Designing an antibody Fv against rabphilin-3A

The target is a portion of rabphilin-3A: GSEANSYDSDQATTLGALEFSLLYDQDNSNLQCTIIRAKGLKPMDSNGLADPYVKLHLLPGASKSNKLRTKTLRNTRNPVWNETLQYHGITEEDMQRKTLRISVCDEDKFGHNEFIGETRFSLKKLKANQRKNFNICLERVI

The starting design is an antibody Fv with heavy and light variable domains: VH: EVQLVESGGGLVQPGGSLRLSCAASGFDFDIEDMVWVRQAPGKGLEWVAFINDDEDKEYYADTMKGRFTISRDNSKNTLYLQMNSLRAEDTAVYYCTRKHPVTDAYDVWGQGTLVTVSS VL: DIQMTQSPSSLSASVGDRVTITCSASSSIDRVYWYQQKPGKSPKPWIYRTSNLLSGVPSRFSGSGSGTDFTLTISSLQPEDFATYYCQHDYSVPWTFGQGTKVEIK

In silico complex, binder last:
Amino acid sequence: GSEANSYDSDQATTLGALEFSLLYDQDNSNLQCTIIRAKGLKPMDSNGLADPYVKLHLLPGASKSNKLRTKTLRNTRNPVWNETLQYHGITEEDMQRKTLRISVCDEDKFGHNEFIGETRFSLKKLKANQRKNFNICLERVI
Amino acid sequence: EVQLVESGGGLVQPGGSLRLSCAASGFDFDIEDMVWVRQAPGKGLEWVAFINDDEDKEYYADTMKGRFTISRDNSKNTLYLQMNSLRAEDTAVYYCTRKHPVTDAYDVWGQGTLVTVSS
Amino acid sequence: DIQMTQSPSSLSASVGDRVTITCSASSSIDRVYWYQQKPGKSPKPWIYRTSNLLSGVPSRFSGSGSGTDFTLTISSLQPEDFATYYCQHDYSVPWTFGQGTKVEIK
């Protein structure tokens, strides 16, 4: 593929990329989200470095169990988490109806969270028992 | 449409308590940070309190610490402000508002609920 | 705590005038937010992170500043711009607002 195609979008290039994988273990009703790494993160107001972590939200849903996060890594724009986060009790109906929101945040020191970027994935597009790998450009939707 | 509706305001004596509610609709409340802002009659805006979506960060203006408690029930799409030890200077219209995750601006506001504290 | 002082507190101007409102912080901060409020209405976000206009805000509005001094400028005042404008910082808790600047038609 042409290198020009993957970098023609200024916004996508400037926010960073996120690498993760998803696996729905149908027999155990378990959605596994492996957050691998990000590259080239751009915090909104930082001096070029971040303390990044990743938040997961299953939408729609209001339970605290719909929210998971990785540990925070320090002082990096290129974090490697390699952390598997798991949602339990996820039915096939949930997979048909819900969207996984994955957001990258900078854990701040000034009393506010700093959103870096996100991606959303409709779980109905995920085949059961088949790991799907992702390498996407982060987005900010206003 | 995105909407916030406050309720629970009213007349209360100094030293009394009120619990304000803010019902949210039209957006994913459980992933949004929320704020209370108040405005005394004829006066400017005053930031009151903040709670993040995870409920692990709560911040208060100095004059509200120890008296006011912000909370949320994400299963009911509702934000709360418990106000104790009320004083005359707490008389204001209380707004709930959403802190937008990208802009950090308060982009959605309710119509406000009036709290009157009179001796 | 960081105090935000707006100047002027009020002003009268004619349609077409250039209007500048200032917001001074009591110590150095990184950014401000501006809100517009019309009588009897809830505030609306206007400018975020010092200089970025919210969707629907006319291009005659601009924001600038750094350190302790920030401005909101209206290049050619229109009838719909008569309102009170508030600045706010979020540098440190508490996230205080300025006292407001009321813009009135002359």

Numbering runs sequentially along each chain. Nothing is measured in the laboratory, so every structure and outcome here is computed.

The heavy chain lies across the target's strands. Heavy D53 and D54 form salt bridges with target K55, and D53 also pairs with K67. Heavy I31 rests against target H57, L59 and R101, while heavy V102 meets target M44, F115, R140 and I142. The light chain faces the opposite charge: its R31 and R49 pair with target D45 and E114, and its CDR3 lies beside the target loop carrying F110 and H112.

Step 1. With heavy D to N at position 30 and H to G at position 100 in place, the binder matches the running best in predicted binding. Heavy N30 keeps the backbone hydrogen bond to target K67 and adds a bond to the G61 backbone. Heavy H100 only grazes target V141 and I142, so glycine probably sacrifices little. Neither mutation is kept.

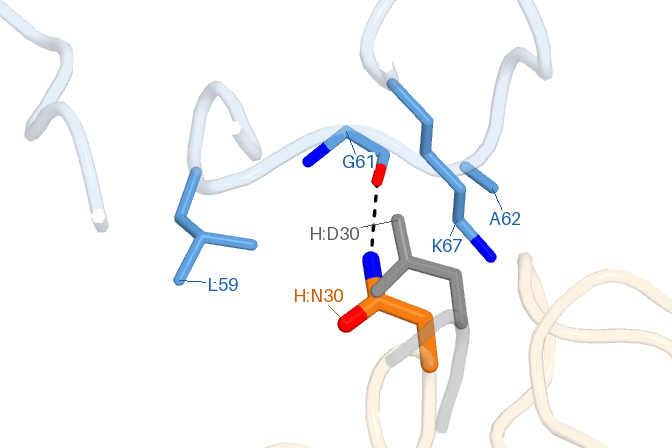
Heavy D to N at position 30 near target G61 and K67, with the old side chain gray, the new one orange and target residues blue. In every panel, a dashed line is a polar contact in that particular model; the discussion ignores those that don't recur across predictions.

Step 2. Heavy D to E at position 53 and E to K at position 55 on the binder: predicted binding falls below the running best. No reliable pose emerges. Heavy D53 engages target K55, H57 and K67, an arrangement that longer glutamate may not fit, and the new lysine could repel nearby target K64. Both mutations are dropped.

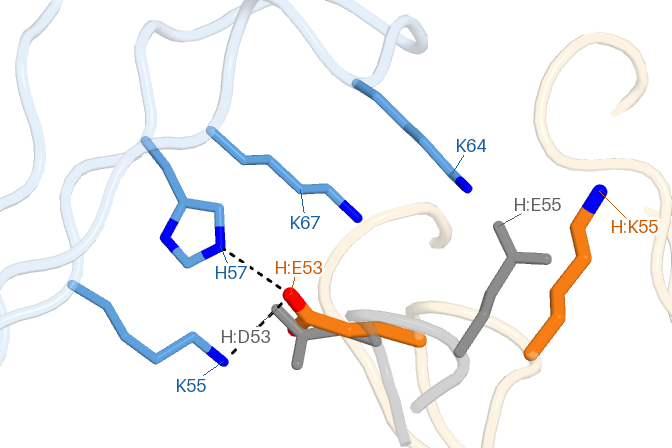
Heavy D to E at position 53 and E to K at position 55, with target K55, H57, K64 and K67.

Step 3. If we introduce heavy D to E at position 54 and light Y to L at position 91, predicted binding holds steady. Heavy E54 loses the salt bridge to target K55, and light L91 only brushes target F110. New packing of light D90 and W95 against the target loop may compensate. The starting design remains the running best.

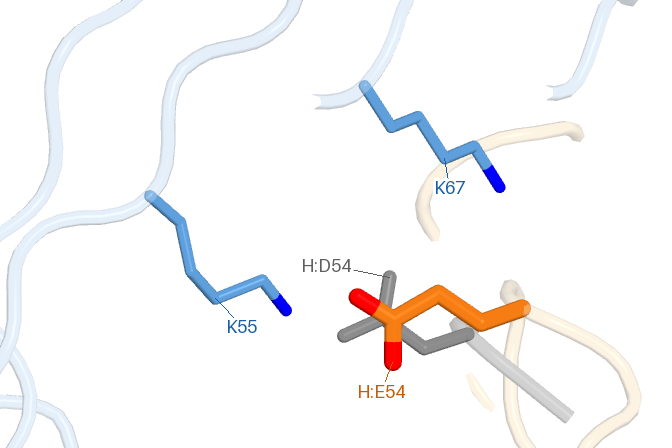
Heavy D to E at position 54, with target K55 and K67.

Step 4. With heavy D to R at position 30, K to R at position 99 and H to Y at position 100, plus light R to S at position 31, the binder is predicted to underperform the running best by far. Its placement is uncertain. Serine cannot reproduce light R31's salt bridges to target D45 and E114, and heavy R30 would bring positive charge near target K67. Either could contribute, and the set is discarded.

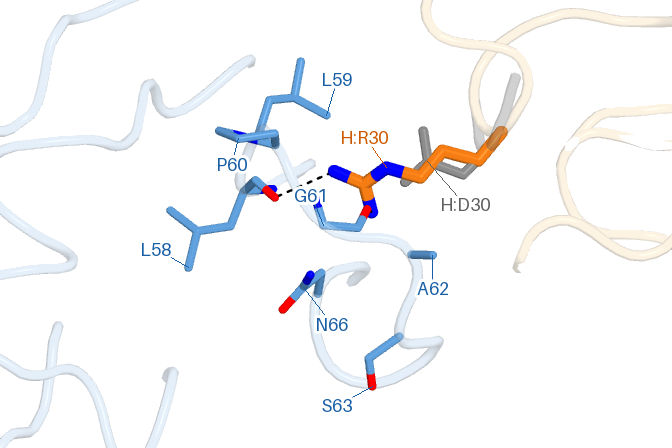
Heavy D to R at position 30, with target L59, P60, G61 and A62.

Step 5. Heavy D to V at position 28, with light R to L at position 31, R to K at position 49 and Y to I at position 91: predicted binding drops. The model cannot settle on a pose. These mutations remove the charge paired with target R120 and replace both arginines facing target D45 and E114, so weaker charge pairing is a plausible cause. None is kept.

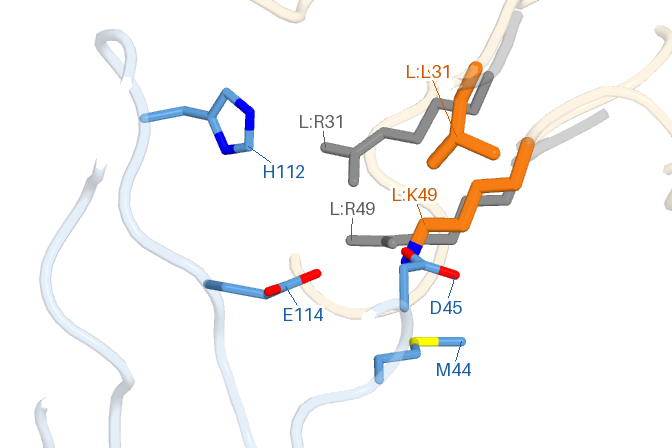
Light R to K at position 49 and R to L at position 31, with target M44, D45, H112 and E114.

Step 6. If we introduce heavy D to G at position 30 and P to E at position 101, we see tighter predicted binding. Proline hardly reaches target F115, whereas glutamate packs against it and forms a salt bridge with target R101. This likely outweighs the lost bridge between heavy D54 and target K55. Heavy G30 retains the backbone bond to target K67. This design becomes the running best.

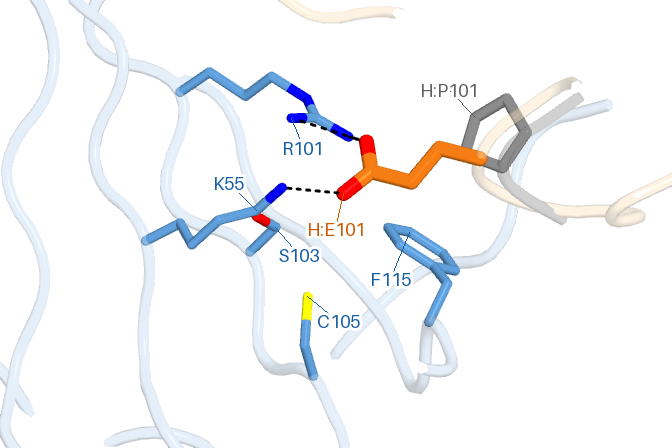
Heavy P to E at position 101, with target R101 and F115.

Step 7. With heavy K to R at position 57 and V to I at position 102 in place, predicted binding is level with the running best. Heavy R57 gains a hydrogen bond to the target G111 backbone as heavy Y59 loses one, apparently an even trade. Isoleucine covers target F115, R140 and I142 just as valine does. Neither mutation is carried forward.

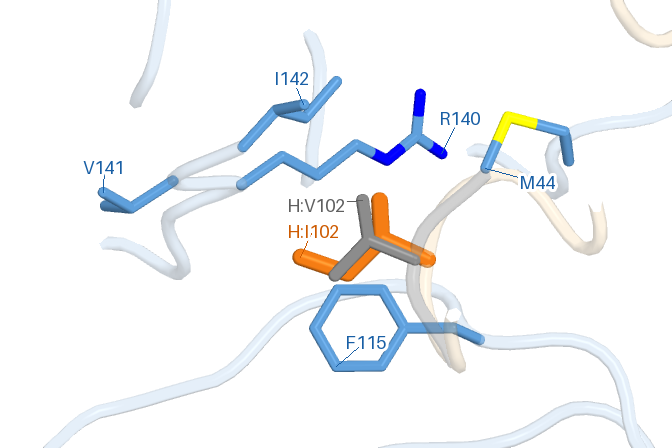
Heavy V to I at position 102, with target F115, R140 and I142.

Step 8. Heavy I to W at position 31 and light R to H at position 49 on the binder: predicted binding falls steeply. There is no dependable pose to inspect. Tryptophan may be too bulky beside target H57 and R101, while histidine, short and mostly neutral, is a poor substitute for arginine's salt bridge to target E114. Both are discarded.

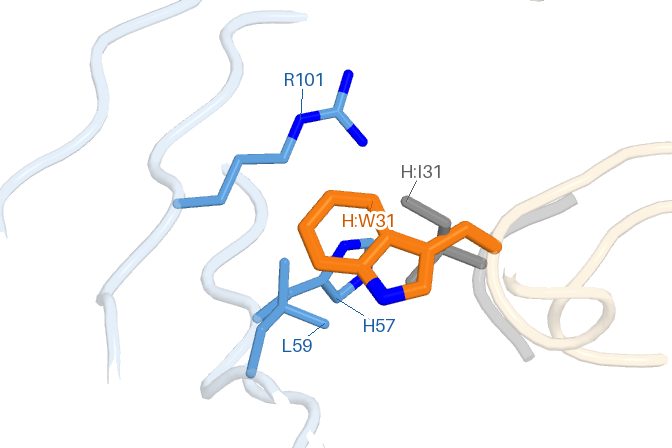
Heavy I to W at position 31, with target H57, L59 and R101.

Step 9. If we introduce heavy D to N at position 54 and light R to T at position 31, we see much looser predicted binding. The pose is again unresolved. Each mutation removes a charge used in a salt bridge, heavy D54 with target K67 and light R31 with target E114. Either loss could explain the decline, and the running best stands.

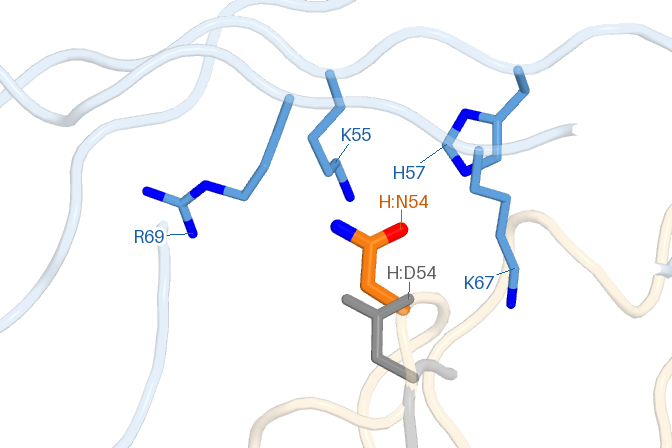
Heavy D to N at position 54, with target K55 and K67.

Step 10. With heavy I to M at position 31 and light V to P at position 93 in place, the binder is predicted to outperform the running best. Flexible methionine reaches target L59 as well as H57 and R101. Proline packs against target F110, where valine has no lasting contact. Either nonpolar contact may help, and both mutations are carried forward.

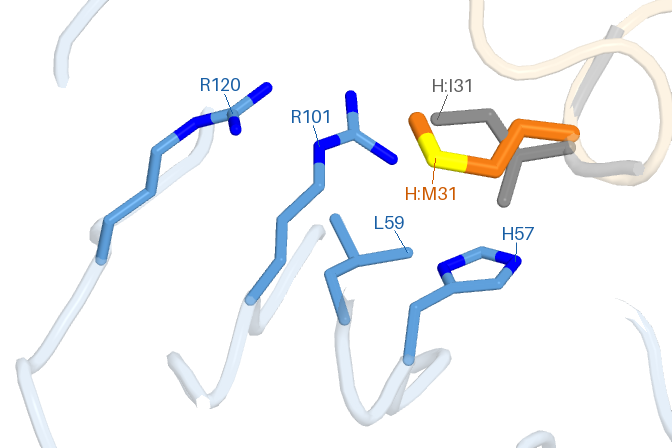
Heavy I to M at position 31, with target H57, L59 and R101.

Step 11. Heavy D to Y at position 28 and K to Q at position 99, with light D to N at position 30 and S to M at position 92: predicted binding rises. Tyrosine lays its ring against target L59 and P60, a nonpolar patch that aspartate scarcely reaches. The other new side chains make little or no contact, and packing on target F110 is lost, but heavy K57 gains hydrogen bonds to the target D108 and G111 backbones. Credit cannot be divided, and all four mutations join the running best.

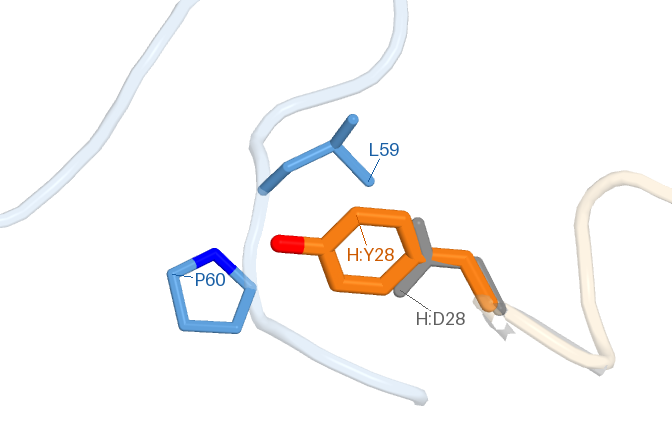
Heavy D to Y at position 28, with target L59 and P60.

Step 12. If we introduce heavy G to D at position 30 and D to N at position 104, predicted binding stays about the same. Aspartate adds packing on target A62 and K67, and asparagine trades packing on target H112 for a hydrogen bond to the N113 backbone. Heavy D53's lost bonds to target K55 and K67 may offset any gain. Neither mutation is kept.

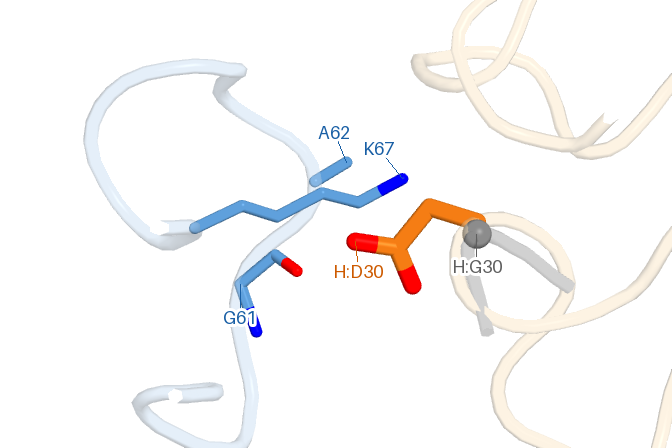
Heavy G to D at position 30, with target G61, A62 and K67.

Step 13. With heavy G to D at position 30, Q to L at position 99 and D to N at position 104, plus light Y to K at position 91, the binder is predicted to match the running best. Heavy L99 packs on target H112 as heavy N104 loosens from it, and light K91 stays peripheral. Heavy D30 keeps the bond to target K67, which uses the backbone and probably explains why G, D and N all serve here. The running best is unchanged.

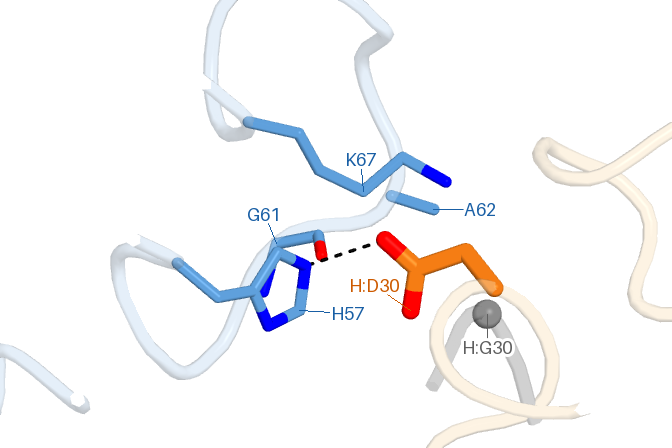
Heavy G to D at position 30, with target H57, G61, A62 and K67.

Step 14. Heavy V to L at position 102 and light W to A at position 95 on the binder: predicted binding is far below the running best. Leucine loses contact with target R140. Alanine meets target F110 but gives up tryptophan's packing on G111 and H112, and heavy K57 loses its bonds to that loop's backbone. The loop may need the support of a large ring, although leucine could share the blame. Both mutations are dropped.

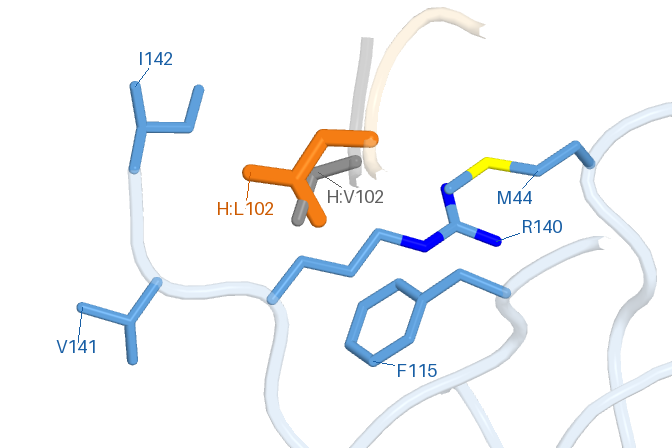
Heavy V to L at position 102, with target F115, R140 and I142.

Step 15. If we introduce heavy M to I at position 31 and light W to Y at position 95, we see steady predicted binding. Isoleucine gives up target L59, while tyrosine packs on target H112 and hydrogen bonds to its backbone. A different aromatic ring thus seems acceptable here. Neither mutation is adopted.

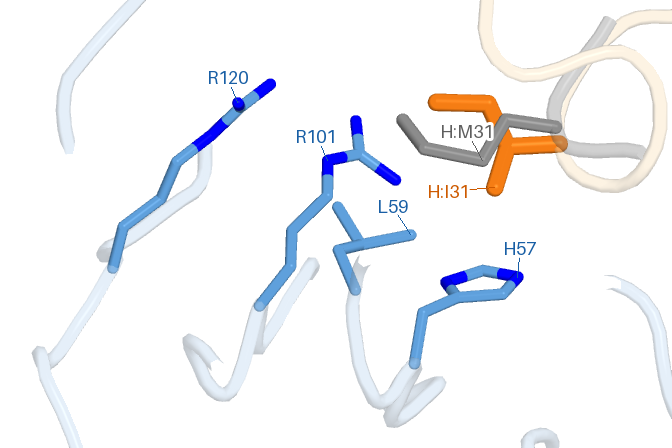
Heavy M to I at position 31, with target H57, L59 and R101.

Step 16. With heavy Y to L at position 59 and light W to Y at position 95 in place, the binder is predicted to underperform the running best. Heavy L59 loses tyrosine's packing and hydrogen bond at target G111, and light Y95 now only skims F110 and H112. Since light Y95 is tolerated in step 15, the leucine is the likelier cause. Both are discarded.

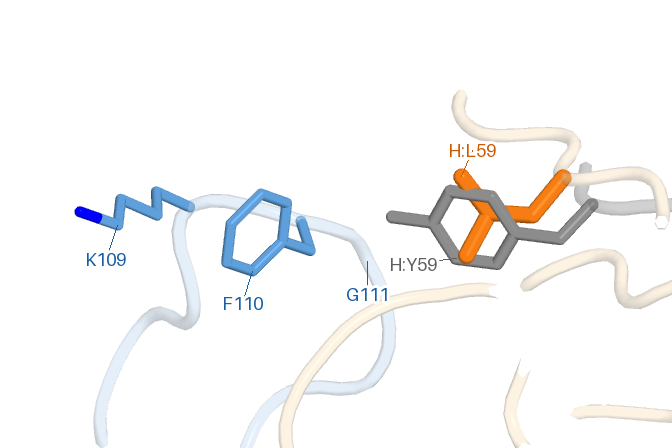
Heavy Y to L at position 59, with target K109, F110 and G111.

The overall best is the design from step 11, which includes the mutations of steps 6 and 10. It has a confidently modelled interface and far stronger predicted binding than the start: VH: EVQLVESGGGLVQPGGSLRLSCAASGFYFGMEDMVWVRQAPGKGLEWVAFINDDEDKEYYADTMKGRFTISRDNSKNTLYLQMNSLRAEDTAVYYCTRQHEVTDAYDVWGQGTLVTVSS VL: DIQMTQSPSSLSASVGDRVTITCSASSSINRVYWYQQKPGKSPKPWIYRTSNLLSGVPSRFSGSGSGTDFTLTISSLQPEDFATYYCQHDYMPPWTFGQGTKVEIK

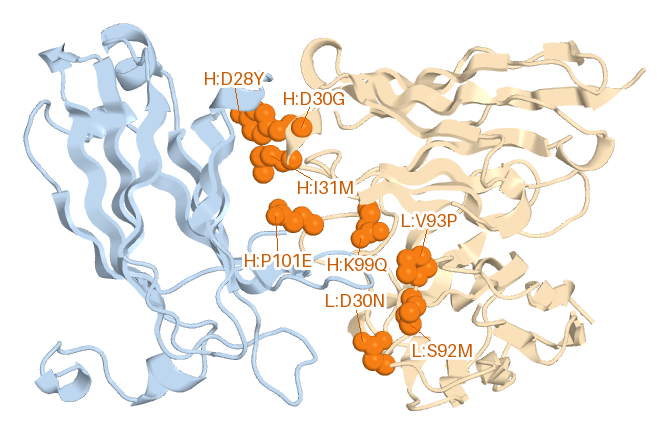
The final complex, with the target pale blue, the binder pale orange and side chains that differ from the start as orange spheres.

Because the mutations come in groups, each preference is an inference. The predictions favor matching the target's charges: acidic heavy D53, D54 and E101 for target K55, K67 and R101, and light R31 and R49 for target D45 and E114. They also favor fitted nonpolar side chains, with an aromatic ring at heavy 28 against target L59 and P60, methionine or isoleucine at heavy 31, and valine or isoleucine at heavy 102 against target F115, R140 and I142. The target loop from D108 to N113 appears to want hydrogen bond donors at heavy 57 and 59 and an aromatic ring at light 95.

The predictions argue against replacing either light arginine, lengthening heavy D53, neutralizing heavy D54, or removing the ring at heavy 59 or light 95. Arginine at heavy 30, lysine at heavy 55, tryptophan at heavy 31 and leucine at heavy 102 also warrant caution, since each appears only in a design with weaker predicted binding.